The target is 2-phospho-L-lactate guanylyltransferase from Acidimicrobiia.

Target sequence: MQETPSAPGHAPSTTAVVVPLRSLRSGKLRLQSRLDEAARAALIADMANTVISAAHELPVFVVHDDEDVAPWAVERGAVPLRGTHPGLNRAVSEGVAHAGASGHTKAIVAHADLPHAQDLRPVADFDGITLVPDRLRDGTNVLCVPTDIAFPFSYGPGSFAVHLDLANETGCPVRVLEDPALAWDVDHPDDLITGQETRA

Starting minibinder: MKIEEAAKIVAELYKFFRKTKDKDIKEKLAKIAISILEGLAAYKDSGQDSDVYDNLESRVEAFKFLLKRRRKQ

Predicted starting complex, target first:
């Protein structure tokens, strides 16, 4: 039995986590020079599980377009949401809208490929919008927004700068959070080796 | 046709960029416009991949968002 009623950011149902995860089997094609299909699927599932676990007590919505994801997500305590349109930006927008409709006032959007993720809760500790860039400050690995502003998610190359400009135009306070564990995503074969070493 | 839609987007970006006098909004619109042009090239190079299209469409929506906010202010 464990309850921590006095901890900031632990109020029930204020914050939800949204994790877009299209498929457990088809993804990370750039890794196929190093990993066969079964190994890629295992890696995808392991990284996604790590991100879901990093939500701790926060409710998690997994947005997908592959029915194999639904039972997998339920086994991990997440709520599967079938996306209605292809694409990451639409999946994220649908997940955040669902979180708002479920009564959550903040949504932490976290990519599923963050193998070093340990704790997403501090991303919501700011009363405003928080952006967590990737290592190159090019993409956006984690993004926390109020659910009632219909934030225009714009992932893809260069998304960090775009999201920052958009966030600043919402009228909300904006924070960029530098977090080495959350900044590490896996997209290229070199990320597998470098990401497992403590070079710093 | 998606190529025709892309040309229309580029024409609209140029039209608003040319008319905008506010230095701050002009800089932000220019950055988004560049990312839209890069997205159009990526969409073509990818063989019209639907994920690349989703990113491109989201940048068009980001551009519209910035215009709408600045018009009201």
């Amino acid at each position: 039995m464990q309850e921590t009623p006095s901890a900031p950011g632990h109020a029930p149902s204020t914050t939800a986590v949204v994790v877009p995860l299209r498929s457990l089997r088809s993804g990370k094609l750039r890794l196929q020079s190093r990993l066969d299909e079964a190994a890629r699927a295992a890696l995808i599932a392991d990284m996604a599980n790590t991100v879901i676990s990093a939500a701790h007590e926060l409710p998690v919505f997994v947005v997908h377009d592959d029915e194999d994801v639904a039972p997998w997500a339920v086994e991990r305590g997440a709520v599967p949401l079938r996306g209605t349109h292809p694409g990451l930006n639409r999946a994220v927008s649908e997940g955040v809208a669902h979180a708002g409709a479920s009564g959550h006032t903040k949504a932490i959007v976290a990519h599923a490929d963050l193998p070093h993720a340990q704790d997403l809760r501090p991303v919501a500790d700011f009363d405003g919008i928080t952006l967590v860039p990737d290592r190159l400050r090019d993409g956006t690995n984690v993004l926390c927004v109020p659910t009632d502003i219909a934030f225009p998610f714009s992932y893809g190359p260069g998304s960090f700068a775009v999201h920052l400009d958009l966030a600043n135009e919402t009228g909300c306070p904006v924070r960029v959070l530098e977090d080495p564990a959350l900044a590490w995503d896996v997209d290229h074969p070199d990320d597998l080796i470098t990401g497992q070493e403590t070079r710093a | 046709m998606k190529i025709e839609e892309a040309a229309k987007i580029v024409a609209e970006l140029y039209k608003f960029f040319r008319k905008t006098k506010d230095k701050d909004i002009k800089e932000k619109l220019a950055k988004i416009a560049i990312s839209i042009l890069e997205g159009l090239a990526a969409y073509k190079d990818s063989g019209q991949d639907s994920d690349v299209y989703d990113n491109l469409e989201s940048r068009v929506e980001a551009f519209k968002f910035l215009l709408k906010r600045r018009r009201k202010q």

All structures and effects on binding described here are computed, not measured.

## Variant 1: positions 53, 55 and 58

The binder's third helix receives phenylalanine in place of Tyr53, glutamine in place of Asn55 and alanine in place of Ser58. Predicted affinity is higher. Ala58 gives up serine's side-chain hydrogen bonds to target Asn89 and Ser154 but still nestles against both. Gln55 also loses a bond to Asn89, while staying against target Gly156, and position 53 makes no lasting contact. The lost bonds appear dispensable, though no one swap can take the credit. This variant becomes the parent.

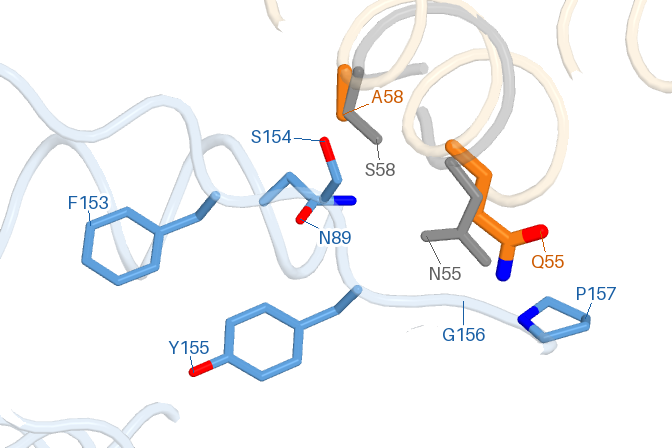
Alanine in place of Ser58 and glutamine in place of Asn55 near target Asn89, Ser154 and Gly156, with old side chains gray, new ones orange and target residues blue. The close-ups each come from a single predicted structure, whose polar contacts are dashed; the discussion ignores those that don't recur across predictions.

## Variant 2: positions 58, 59 and 69

Methionine in place of Ala58, histidine in place of Arg59 and alanine in place of Arg69 are strongly disfavored by the calculation. No reliable complex emerges. In the parent, Arg59 hydrogen-bonds to the backbone of target Ser154 and Pro157, and Arg69 to that of Thr170. Histidine may be too short to substitute, and methionine too large for alanine's space.

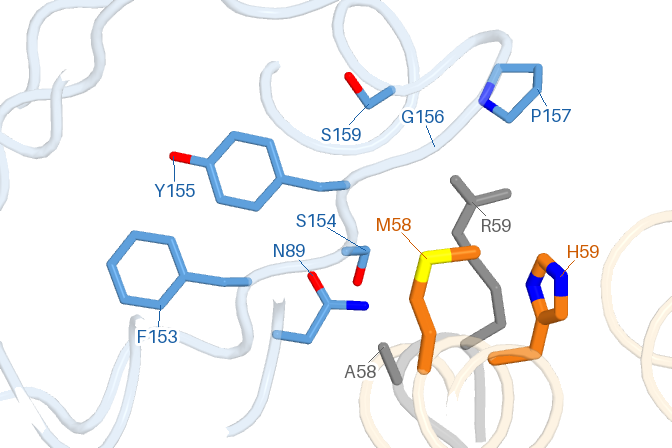
Histidine in place of Arg59 and methionine in place of Ala58, with target Asn89, Ser154 and Pro157.

## Variant 3: positions 25, 57 and 58

With asparagine in place of Ile25, tyrosine in place of Glu57 and glutamine in place of Ala58, predicted affinity is much lower. Position 25, in the second helix, loses contact with target Glu169. Uncharged Tyr57 only grazes target Arg90, where glutamate formed a salt bridge. Gln58 touches target Asn89 but no longer Ser154, suggesting that a longer side chain holds the helix off that loop.

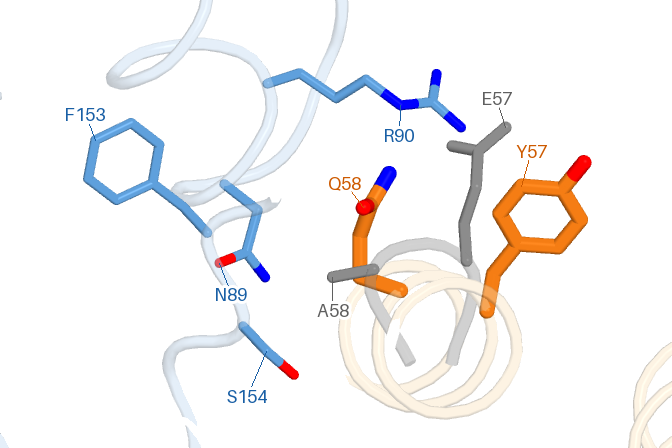
Glutamine in place of Ala58 and tyrosine in place of Glu57, with target Asn89, Arg90 and Ser154.

## Variant 4: positions 58 and 62

Glutamine in place of Ala58 is paired with isoleucine in place of Ala62. The pair is expected to reduce affinity sharply, and the binder cannot be placed with confidence. The two alanines lie one helical turn apart, the first against target Asn89 and Ser154, the second against Leu166. Enlarging both probably prevents a close approach.

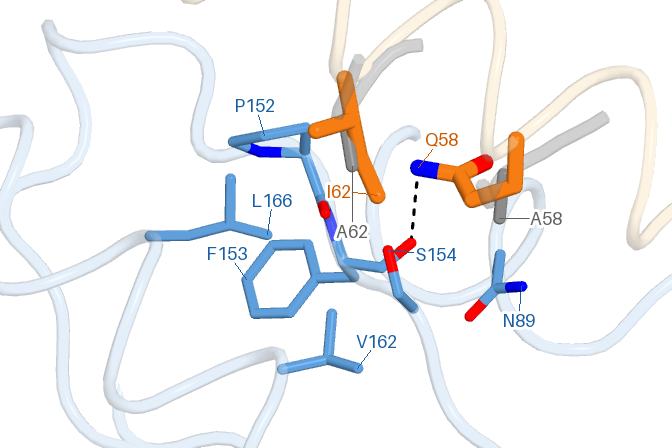
Glutamine in place of Ala58 and isoleucine in place of Ala62, with target Asn89, Ser154 and Leu166.

## Variant 5: positions 32 and 68

Tyrosine in place of Ile32 and glutamate in place of Lys68 are predicted to be beneficial. Isoleucine made no lasting contact, whereas tyrosine reaches from the second helix to hydrogen-bond with target Asp165. Binder Lys28 also shifts its salt bridge from target Glu169 to Asp165. Position 68 stays out of contact, so the tyrosine is the likelier contributor, although it is not tested alone. Both swaps pass into the new parent.

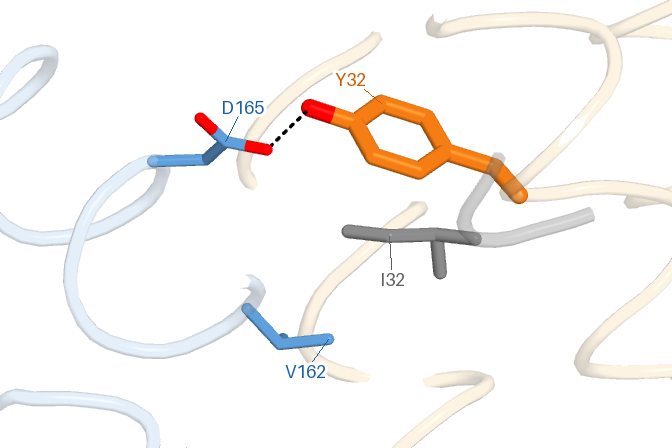
Tyrosine in place of Ile32, with target Val162 and Asp165.

## Variant 6: positions 51, 55 and 73

This variant has leucine in place of Asp51, serine in place of Gln55 and leucine in place of Gln73. It is far inferior by the score. Leu51 rests against target Arg22 and Pro86 but cannot reproduce aspartate's salt bridge to Arg22. Ser55 loses contact with target Gly156, and the terminal Leu73 cannot hydrogen-bond to target Glu169 as glutamine did. Binder Asp54 also loses bonds to target Leu88 and Asn89, so the disturbance extends beyond the swapped residues.

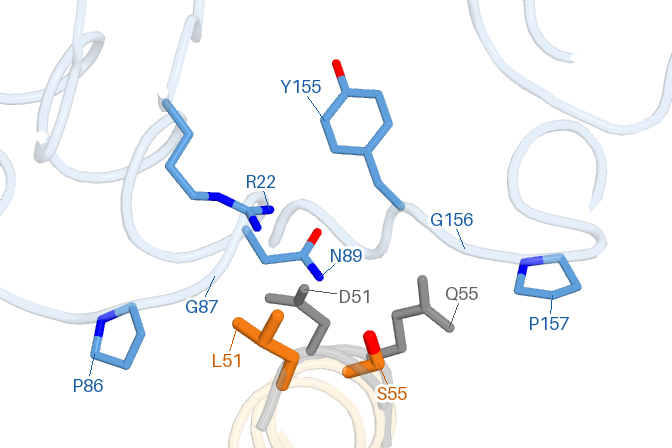
Leucine in place of Asp51 and serine in place of Gln55, with target Arg22, Pro86 and Gly156.

## Variant 7: positions 32, 57 and 73

Arginine in place of Tyr32, aspartate in place of Glu57 and serine in place of Gln73 lower predicted affinity greatly. Arginine might seem a natural partner for target Asp165, yet it only brushes that residue. Tyrosine's hydrogen bond is gone, and binder Lys28 leaves Asp165 as well. Asp57 keeps the salt bridge to target Arg90, while Ser73 loses the bond to Glu169. Complementary charge seems to be of little use without suitable geometry.

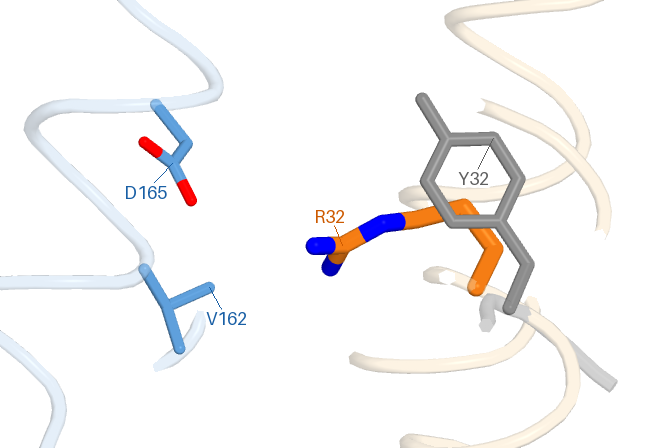
Arginine in place of Tyr32 near target Val162 and Asp165, with the old binder overlaid on the new pose.

## Variant 8: positions 57, 59 and 62

The calculation strongly disfavors isoleucine in place of Glu57, glutamine in place of Arg59 and valine in place of Ala62. Ile57 forfeits the salt bridge to target Arg90. Gln59 keeps none of arginine's contacts with target Ser154, Pro157 and Val162. Val62 adds contact with target Pro152, but this apparently cannot offset the losses.

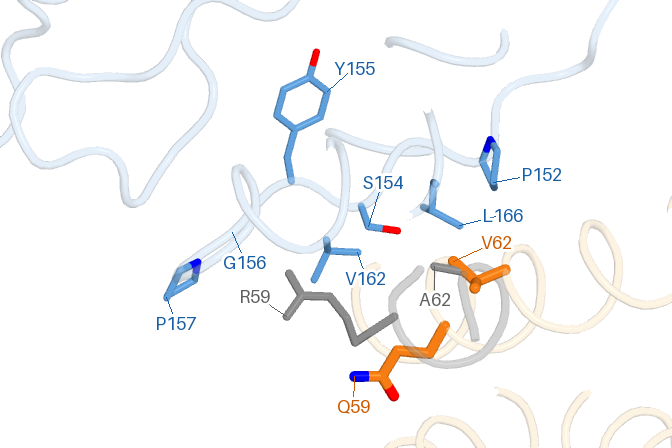
Glutamine in place of Arg59 and valine in place of Ala62, with target Pro152, Ser154, Pro157 and Leu166.

## Variant 9: positions 57, 58 and 70

Phenylalanine in place of Glu57, leucine in place of Ala58 and methionine in place of Arg70 are predicted to be highly deleterious. Salt bridges from position 57 to target Arg90 and from position 70 to target Glu169 vanish, with no lasting hydrophobic contact in return. Leu58, like glutamine earlier, touches target Asn89 but loses Ser154, again suggesting limited room.

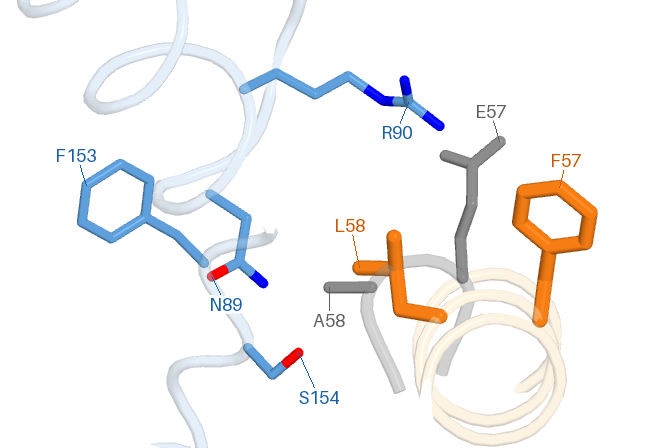
Leucine in place of Ala58 and phenylalanine in place of Glu57, with target Asn89, Arg90 and Ser154.

## Variant 10: positions 51, 62 and 63

Here the swaps are glutamate in place of Asp51, isoleucine in place of Ala62 and tyrosine in place of Phe63. Predicted affinity falls steeply. Glu51 retains the salt bridge to target Arg22, and Ile62 adds contacts with target Pro152 and Ser154. However, Tyr63 loses phenylalanine's contact with target Val162, and binder Arg59 loses its bond to the Ser154 backbone. The bulkier isoleucine may act as a wedge, gaining contacts at its neighbors' expense.

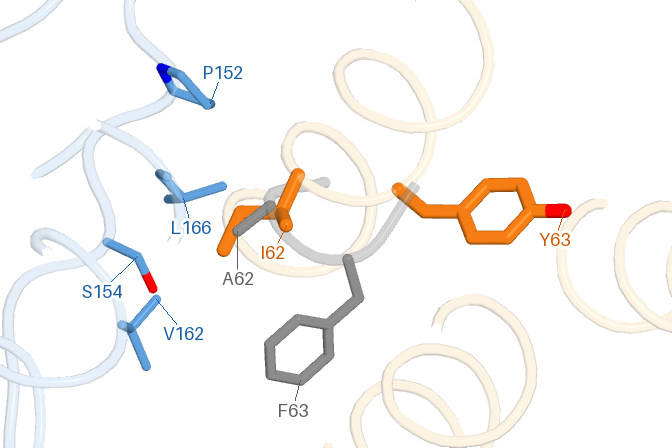
Isoleucine in place of Ala62 and tyrosine in place of Phe63, with target Pro152, Ser154, Val162 and Leu166.

## Variant 11: positions 12, 25 and 48

Aspartate in place of Glu12, phenylalanine in place of Ile25 and glycine in place of Gln48 are expected to enhance affinity. They lie in the binder's first helix, second helix and a loop, respectively. None has a lasting target contact before or after, so the contacts do not explain the gain. All three are carried forward in the new parent.

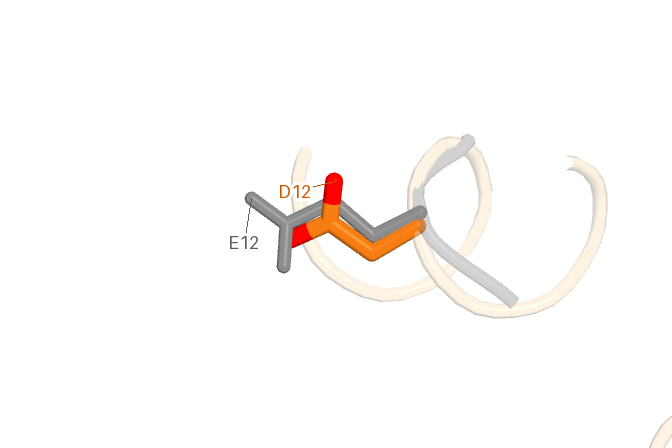
Aspartate in place of Glu12, with no target residue near enough to be drawn.

## Variant 12: positions 51, 55 and 57

With glutamate in place of Asp51, methionine in place of Gln55 and tyrosine in place of Glu57, the design is inferior by the score. Glu51 still pairs with target Arg22, and Met55 still lies against Gly156. Tyr57 leans on target Arg90 but supplies no countercharge, making the lost salt bridge a plausible cause.

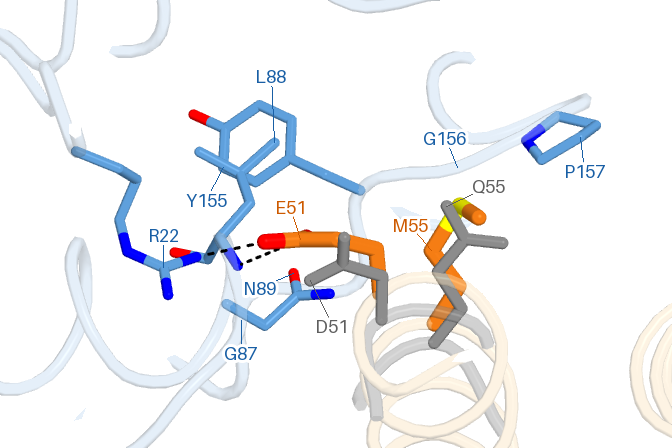
Methionine in place of Gln55 and glutamate in place of Asp51, with target Arg22 and Gly156.

## Variant 13: positions 54, 59 and 65

Threonine in place of Asp54, histidine in place of Arg59 and valine in place of Phe65 are expected to reduce affinity severely. The binder finds no dependable position. In the parent, Asp54 hydrogen-bonds to the backbone of target Leu88, Asn89 and Arg90, at the start of a helix, where free amide groups suit a carboxylate. Phe65 covers target Pro152, Leu166 and Thr170. With Arg59 also replaced, three likely anchors go at once.

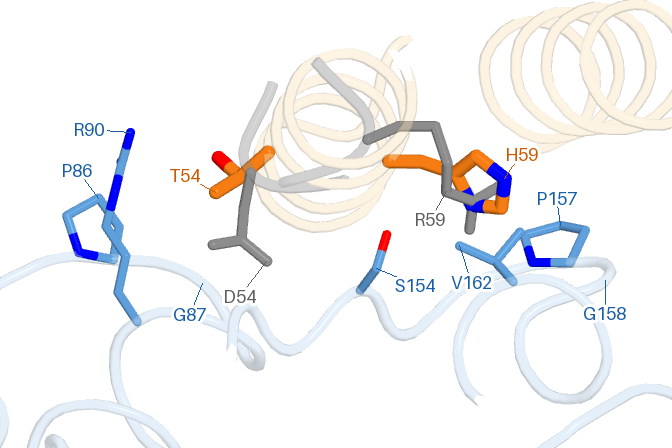
Histidine in place of Arg59 and threonine in place of Asp54, with target Gly87, Arg90, Ser154 and Pro157.

## Variant 14: positions 9, 41 and 63

Leucine in place of Ile9, glutamate in place of Ala41 and methionine in place of Phe63 are disfavored by the calculation. Positions 9 and 41, in the first and second helices, remain out of contact. Met63, like tyrosine earlier, fails to hold target Val162, although binder Tyr32 now touches it. Phenylalanine may fit best here, but effects of the other swaps on the fold cannot be excluded.

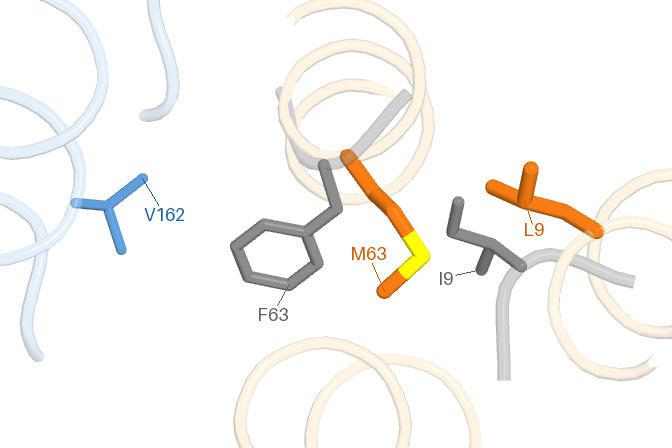
Methionine in place of Phe63 and leucine in place of Ile9, with target Val162.

## Variant 15: positions 53, 57 and 59

Predicted affinity is far lower with valine in place of Phe53, glycine in place of Glu57 and proline in place of Arg59. No credible binding arrangement results. Position 53 had no lasting contact, but the other swaps remove the side chains that held target Arg90, Ser154 and Pro157. Glycine and proline also tend to destabilize helices, and here they sit within the main binding helix.

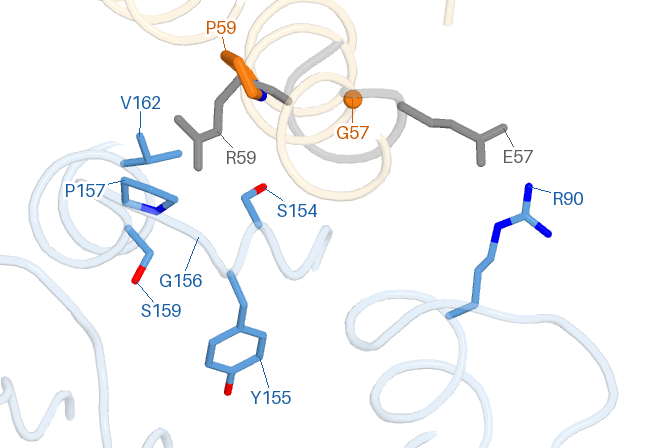
Proline in place of Arg59 and glycine in place of Glu57, with target Arg90, Ser154 and Pro157.

## Variant 16: positions 32 and 59

Threonine in place of both Tyr32 and Arg59 is predicted to be strongly deleterious. Neither threonine maintains target contact, so the hydrogen bonds to target Asp165, Ser154 and Pro157 disappear. Threonine can form such bonds, but is probably too short to reach these partners.

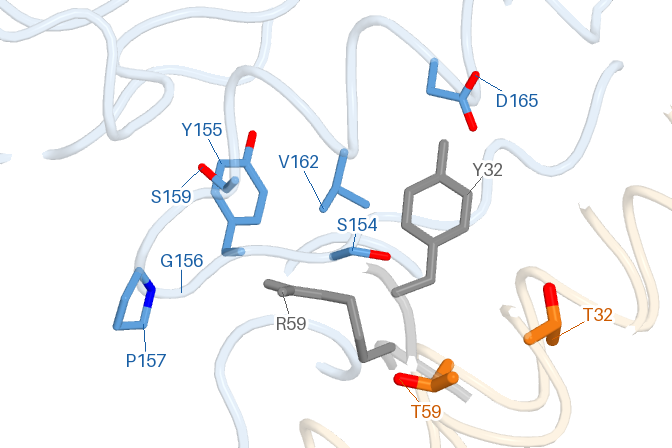
Threonine in place of Arg59 and Tyr32, with target Ser154, Pro157, Val162 and Asp165.

## The resulting design

Variant 11 is the best overall, combining its own swaps with those of variants 1 and 5. It is far superior to the starting design by the score, and its interface is modelled with confidence.

Final sequence: MKIEEAAKIVADLYKFFRKTKDKDFKEKLAKYAISILEGLAAYKDSGGDSDVFDQLEARVEAFKFLLERRRKQ

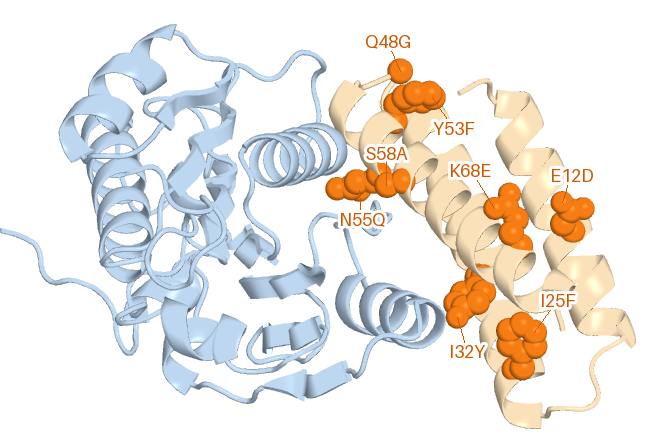
The final complex, with the target pale blue, the binder pale orange and side chains that differ from the start as orange spheres.

Because the swaps come in groups, individual preferences remain inferences. The predictions favor a third helix that presents acidic side chains at binder positions 51, 54 and 57, meeting target Arg22, the Leu88–Arg90 backbone and the Arg90 side chain, respectively. They favor alanine at 58 and 62 for a close fit, and arginine at 59 to reach target Ser154 and Pro157. Binder Phe63 and Phe65 cover the nonpolar surface around target Val162, Pro152 and Leu166. Binder Lys28 and Tyr32 engage target Asp165, while Arg69 and Arg70 meet Glu169.

The calculations argue against bulk at binder positions 58 and 62, shorter side chains at 32 and 59, neutralizing the acidic positions, and helix-breaking residues along the binding face.